# Fitting a nanobody to an arrestin-like domain

How can a binder cover exposed leucines and isoleucines while also satisfying the charges and backbone groups around them? This is the problem posed by a site of loops and strands on an arrestin-like N-terminal domain-containing protein from Thermogutta sp.

Target sequence: MEPTILVRLDSPRTTFQPGETLSGEFRLEGATREQLRAVELSVLWYTDGKGDQDLHVRHFERWAPETGDVIIPGRAFRFSTVLPKSPLSYDGLILRIRWCLRLRVFLKEGGEVHEEIPFRLGRTAPARVKLA

Starting nanobody: QVQLQQSGGGLVQAGGSLRLSCAASGRTSSIYYVGWFRQAPGKEREFVGGILWGGGYTTYADSVRGRFTISRDDAKATVYLQMNSLKPEDTAVYYCATDGGGRTRIDAEENYIWGQGTQVTVSS

All structures and binding effects here are computed, not measured. Numbering runs sequentially along each chain, and residues belong to the nanobody unless marked as the target's. Each candidate is compared with the parent sequence, the best design up to that point.

## D99→P/G100→R

In CDR3, D99 hydrogen-bonds to target Y90 and the backbone of target L93 and I94, while G100 grazes target R128. The candidate ranks far lower and is dropped.

No reliable pose emerges. Proline cannot reproduce aspartate's side-chain hydrogen bonds, and arginine may crowd the loop, so either swap could be responsible.

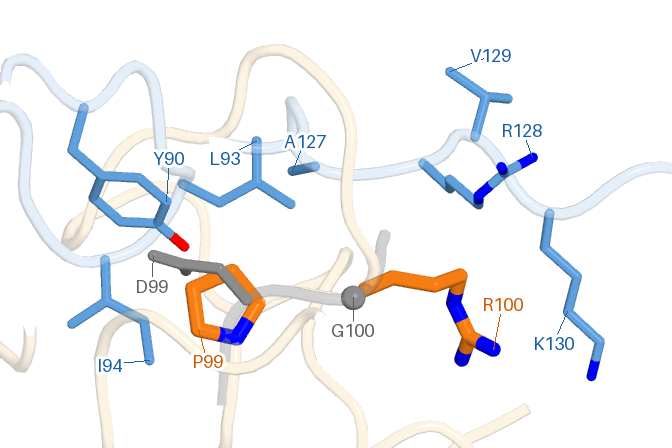
D99→P/G100→R overlaid on the parent pose near target Y90, L93 and R128, with old side chains gray, new ones orange and target residues blue. Throughout, dashed lines are the polar contacts of just the one model drawn; the text follows the consensus of the predictions, so the two can differ.

## Y32→N/E109→D

Y32 in CDR1 rests against target Y90 and T124 and hydrogen-bonds to the backbone of target L88. E109 in CDR3 forms a salt bridge with target K50. The pair is predicted to be severely damaging and is discarded.

The binding geometry is uncertain. Both new side chains are shorter and may fall short of their partners.

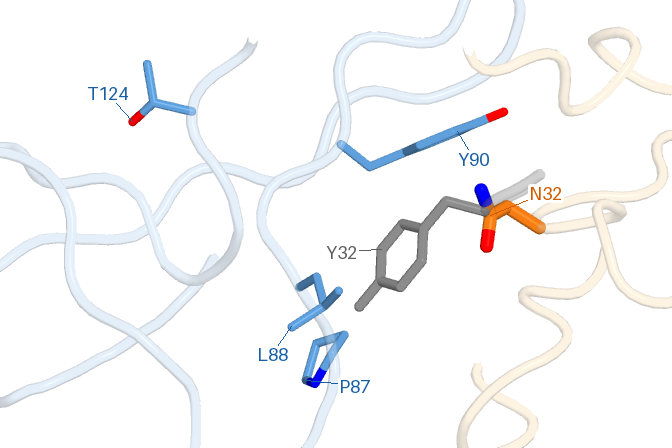
Y32→N beside target L88, Y90 and T124.

## D99→L/N111→F

D99 supplies hydrogen bonds around target Y90, whereas N111, also in CDR3, only brushes target L93. These swaps rank far lower, leaving the parent sequence unchanged.

The nanobody cannot be placed with confidence. Leucine resembles aspartate in shape, but may leave the target's polar groups buried without partners.

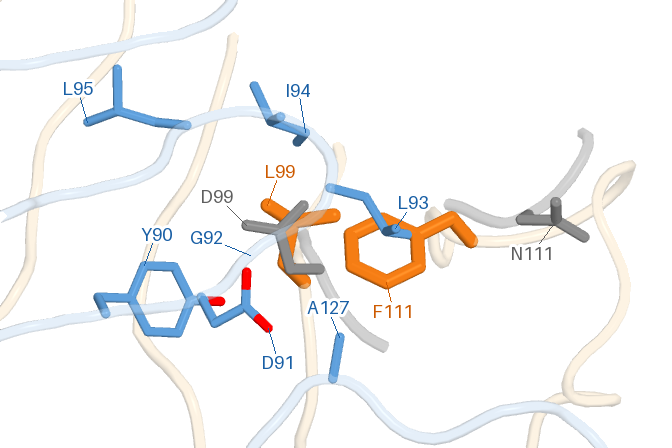
D99→L/N111→F overlaid on the parent pose near target Y90, L93 and I94.

## G100→R/T104→I

Both CDR3 positions make marginal contact, G100 with target R128 and T104 with target L93. The change is predicted to be strongly deleterious and is not kept.

No dependable contacts explain this. G100→R has now appeared in two unfavorable pairs, hinting that the loop needs glycine's small size or flexibility.

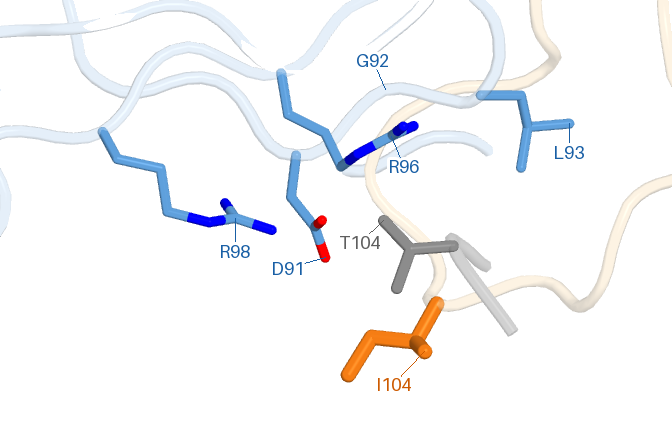
T104→I overlaid on the parent pose near target G92, L93 and R96.

## L52→R/N111→Y

L52 in CDR2 lies against target I97, and N111 skims target L93. This candidate ranks far below the parent sequence, which stays.

Its pose is unresolved. Arginine would bring a charge onto a nonpolar patch, a plausible cost, although the tyrosine may contribute.

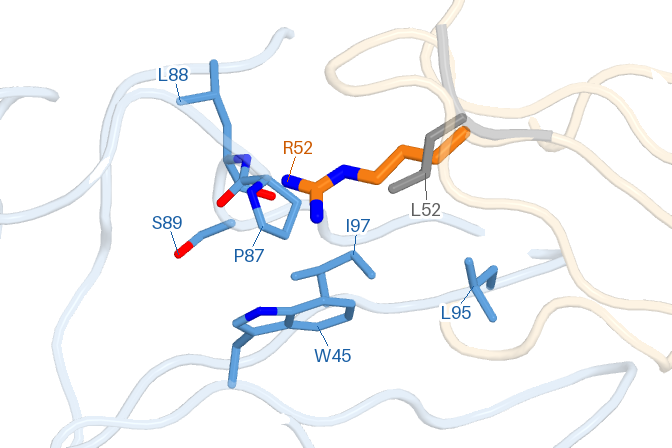
L52→R overlaid on the parent pose near target W45, L95 and I97.

## G100→Y/G101→Y

G100 lightly touches target R128, and G101 shares a backbone-to-backbone hydrogen bond with it. The swaps are predicted to be highly damaging and are set aside.

No convincing complex forms in the model. Adjacent aromatic rings may keep the two backbones from approaching closely.

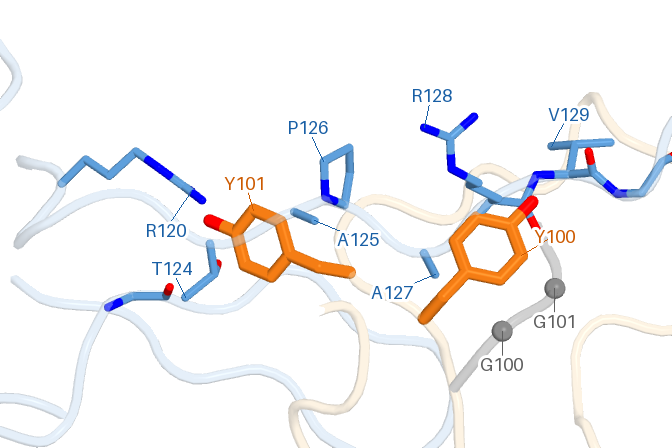
G100→Y/G101→Y overlaid on the parent pose near target P126, A127 and R128.

## A97→Y/I106→W

In CDR3, A97 just reaches target I94, and I106 just reaches target L93. The result ranks far lower, so the parent sequence stands.

Without a trustworthy pose, the cause is unclear. Light contact need not mean spare room, and either ring could disturb the loop's packing.

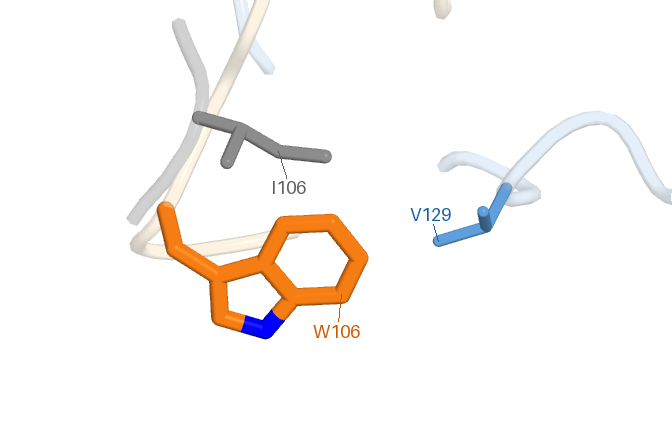
I106→W overlaid on the parent pose near target V129.

## A97→M/Y112→V

A97 grazes target I94, while Y112 in CDR3 sits against target L93 and I94. This candidate ranks higher and becomes the parent sequence.

M97 now packs against target I94, and V112 only brushes target L93. The pose shifts, bringing Y33 against target Y90, F47 against target I94 and L52 against target L95. Y32 leaves target T124, and D99 loses its packing and hydrogen bond with target I94. Flexible methionine and smaller valine may together let the nanobody settle better around the nonpolar patch.

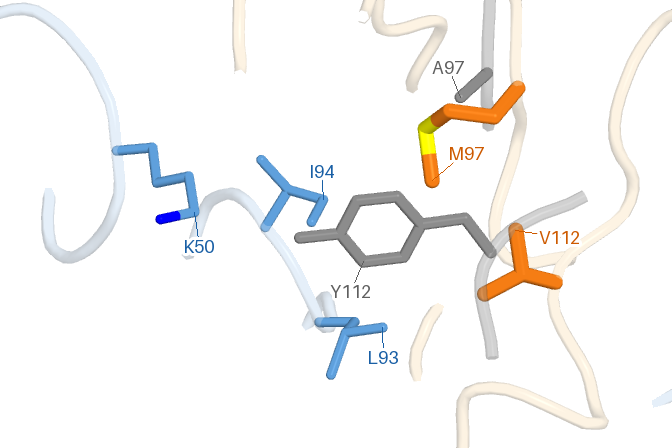
A97→M/Y112→V with target K50, L93 and I94.

## L52→S/G100→R

L52 now covers target L95 and I97, while G100 has no persistent target contact. The pair is predicted to be strongly deleterious, and neither swap is retained.

The model gives no firm placement. Serine probably gives up nonpolar packing, but the recurring G100→R prevents blaming it alone.

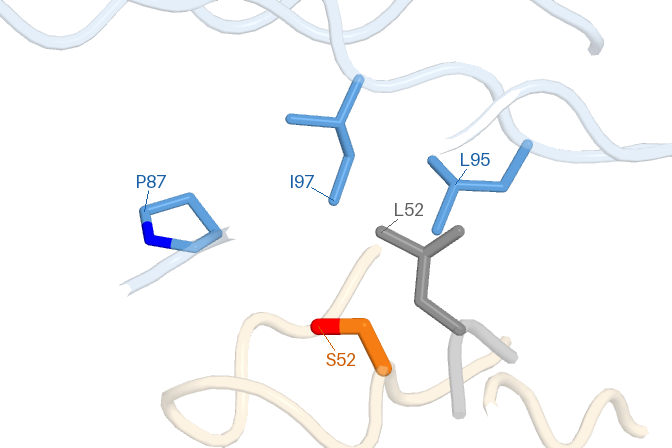
L52→S beside target P87, L95 and I97.

## W53→G/R103→M

W53 in CDR2 makes no lasting target contact, and R103 in CDR3 skims target T124, A125 and P126. Predicted to be beneficial, both swaps enter the parent sequence.

M103 lies against target L88, while G53 still lacks a steady partner. Elsewhere, the Y60 backbone gains a hydrogen bond to target D52, and E110 a salt bridge with target R128. Methionine plausibly suits the leucine better than a charged side chain does, though removing tryptophan may also help CDR2 settle.

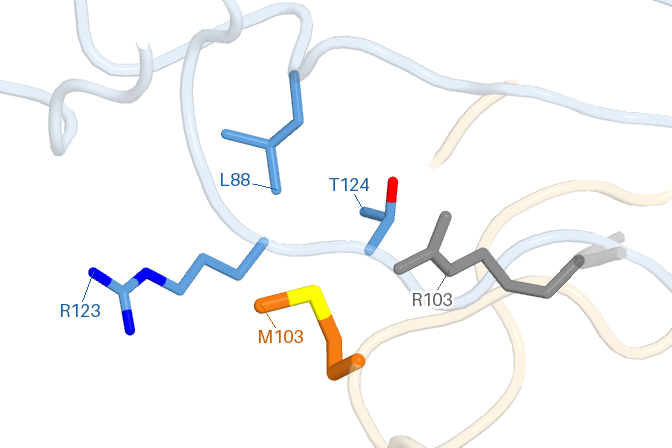
R103→M near target L88, R123 and T124, with the old binder overlaid on the new pose.

## G54→T/D99→P

G54 in CDR2 brushes target S86, and D99 still hydrogen-bonds to target Y90 and the backbone of target L93. The candidate ranks far lower and is rejected.

No reliable pose is found. Losing aspartate's hydrogen bonds is again a likely cause, although threonine could also strain CDR2.

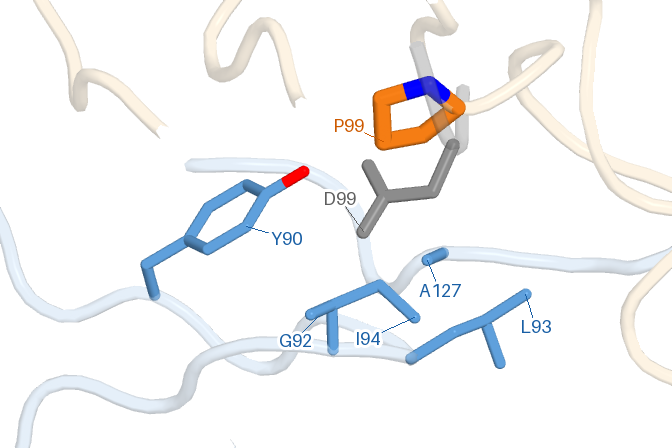
D99→P overlaid on the parent pose near target Y90, L93 and A127.

## Y32→W/T59→R

Y32 contacts target L88 and Y90 and hydrogen-bonds to the former's backbone. T59 in CDR2 hydrogen-bonds to both the side chain and backbone of target D52. Together the swaps are predicted to be severely damaging, so the parent sequence remains.

The new contacts cannot be established. Arginine might complement the aspartate's charge yet overshoot threonine's close fit, and tryptophan lacks tyrosine's hydroxyl.

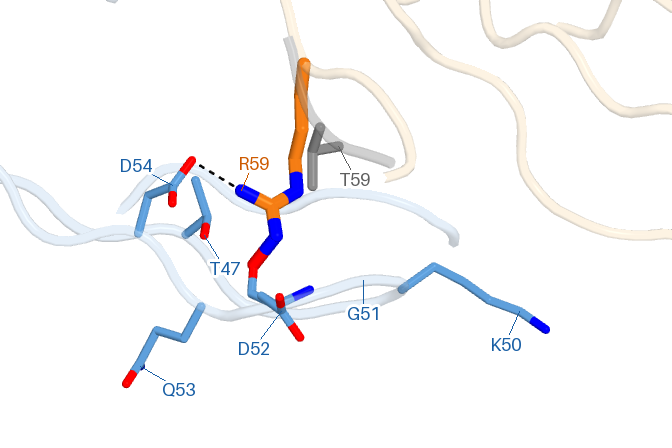
T59→R near target K50, G51, D52 and D54.

## Y33→F/T104→V

Y33 in CDR1 rests on target Y90, I94 and L95, while T104 grazes target A125. This pair is predicted to be strongly advantageous and is carried forward.

F33 keeps contact with target I94 and L95 but leaves target Y90, and V104 still only grazes target A125. R105 gains hydrogen bonds to the backbone of target P126 and A127, while E110 loses its salt bridge. Each swap removes a hydroxyl with little change in shape. That may ease burial at position 33 or reposition CDR3 through position 104, and the effects cannot be separated.

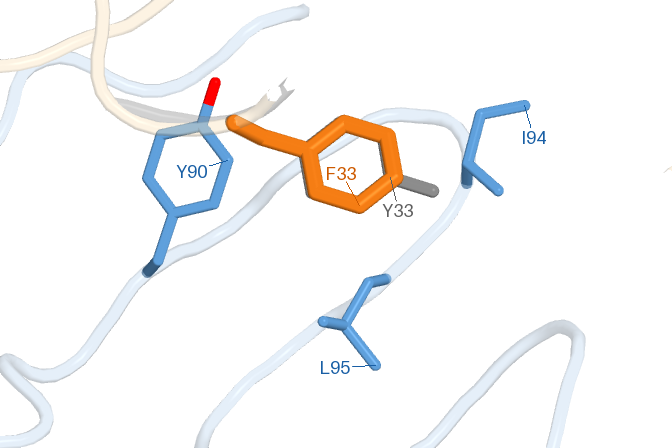
Y33→F with target Y90, I94 and L95.

## D99→L/G101→L

D99 retains its hydrogen bonds to target Y90 and L93, while G101 now only skims target Y90 and A125 through A127. The candidate ranks far lower and goes no further.

Its placement is uncertain. Every candidate replacing D99 has fared poorly, suggesting a need for its polar contacts, although each carried another swap.

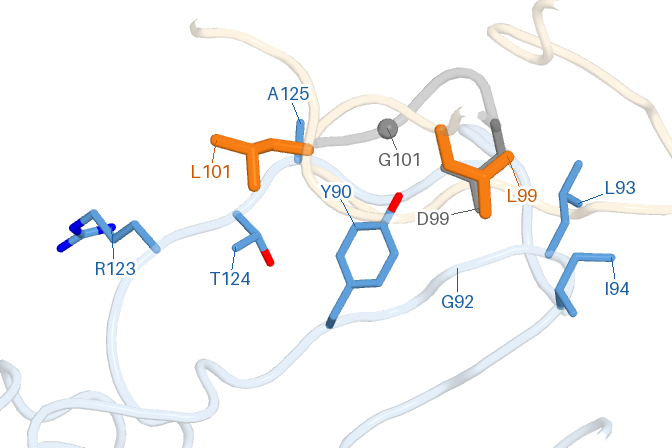
D99→L/G101→L overlaid on the parent pose near target Y90, L93 and A125.

## L52→P/E110→D

L52 packs against target L95 and I97, and E110 in CDR3 lightly touches target A127 and V129. The combination is predicted to be highly deleterious and is not adopted.

P52 keeps only target I97, and D110 has no stable target contact. The pose shifts: F33 gains target Y90, but Y32 and Y60 lose their hydrogen bonds to the target, and D99 leaves target A127. Proline's shorter reach and constrained backbone may unseat the wider interface.

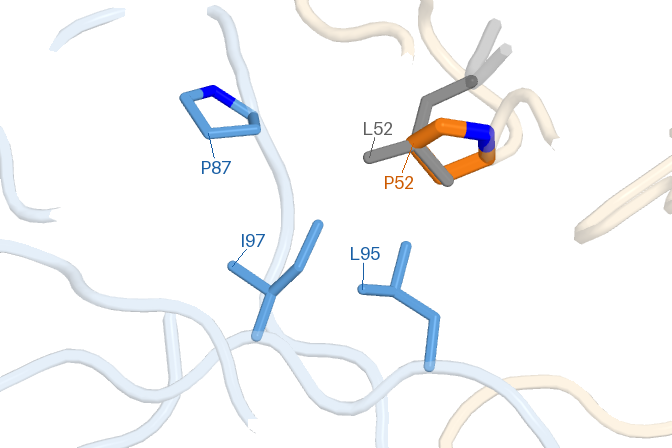
L52→P beside target P87, L95 and I97.

## What the predictions favor at this site

The best design carries Y33→F/W53→G/A97→M/R103→M/T104→V/Y112→V. It ranks far higher than the start, and its interface is predicted with confidence.

Final nanobody: QVQLQQSGGGLVQAGGSLRLSCAASGRTSSIYFVGWFRQAPGKEREFVGGILGGGGYTTYADSVRGRFTISRDDAKATVYLQMNSLKPEDTAVYYCMTDGGGMVRIDAEENVIWGQGTQVTVSS

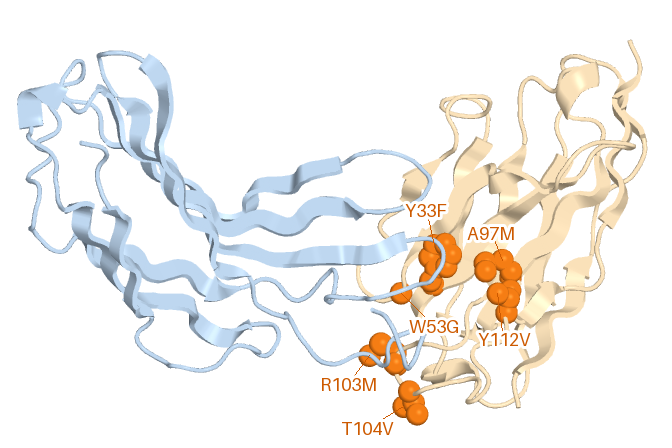
The final complex, with the target pale blue, the binder pale orange and side chains that differ from the start as orange spheres.

The predictions favor nonpolar side chains over the target's hydrophobic residues. F33, F37, F47 and M97 gather around target I94, L52 covers target L95 and I97, and M103 meets target L88. Tyrosines combine packing with hydrogen bonding, Y32 around target L88 and Y90, and Y57 around target W45 and D54.

They also favor well-placed polar partners. D99 bonds to target Y90 and the backbone of target L93. T59, R65 and the Y60 backbone engage target D52, while G102 and R105 hold the target backbone from A125 to A127.

Because all swaps came in pairs, advice on single positions is inference. The predictions disfavor replacing D99 with nonpolar residues, enlarging G100 or G101, and trading L52 for a charged, polar or backbone-constraining residue. They lean toward moderate nonpolar side chains over large new rings at lightly touching positions.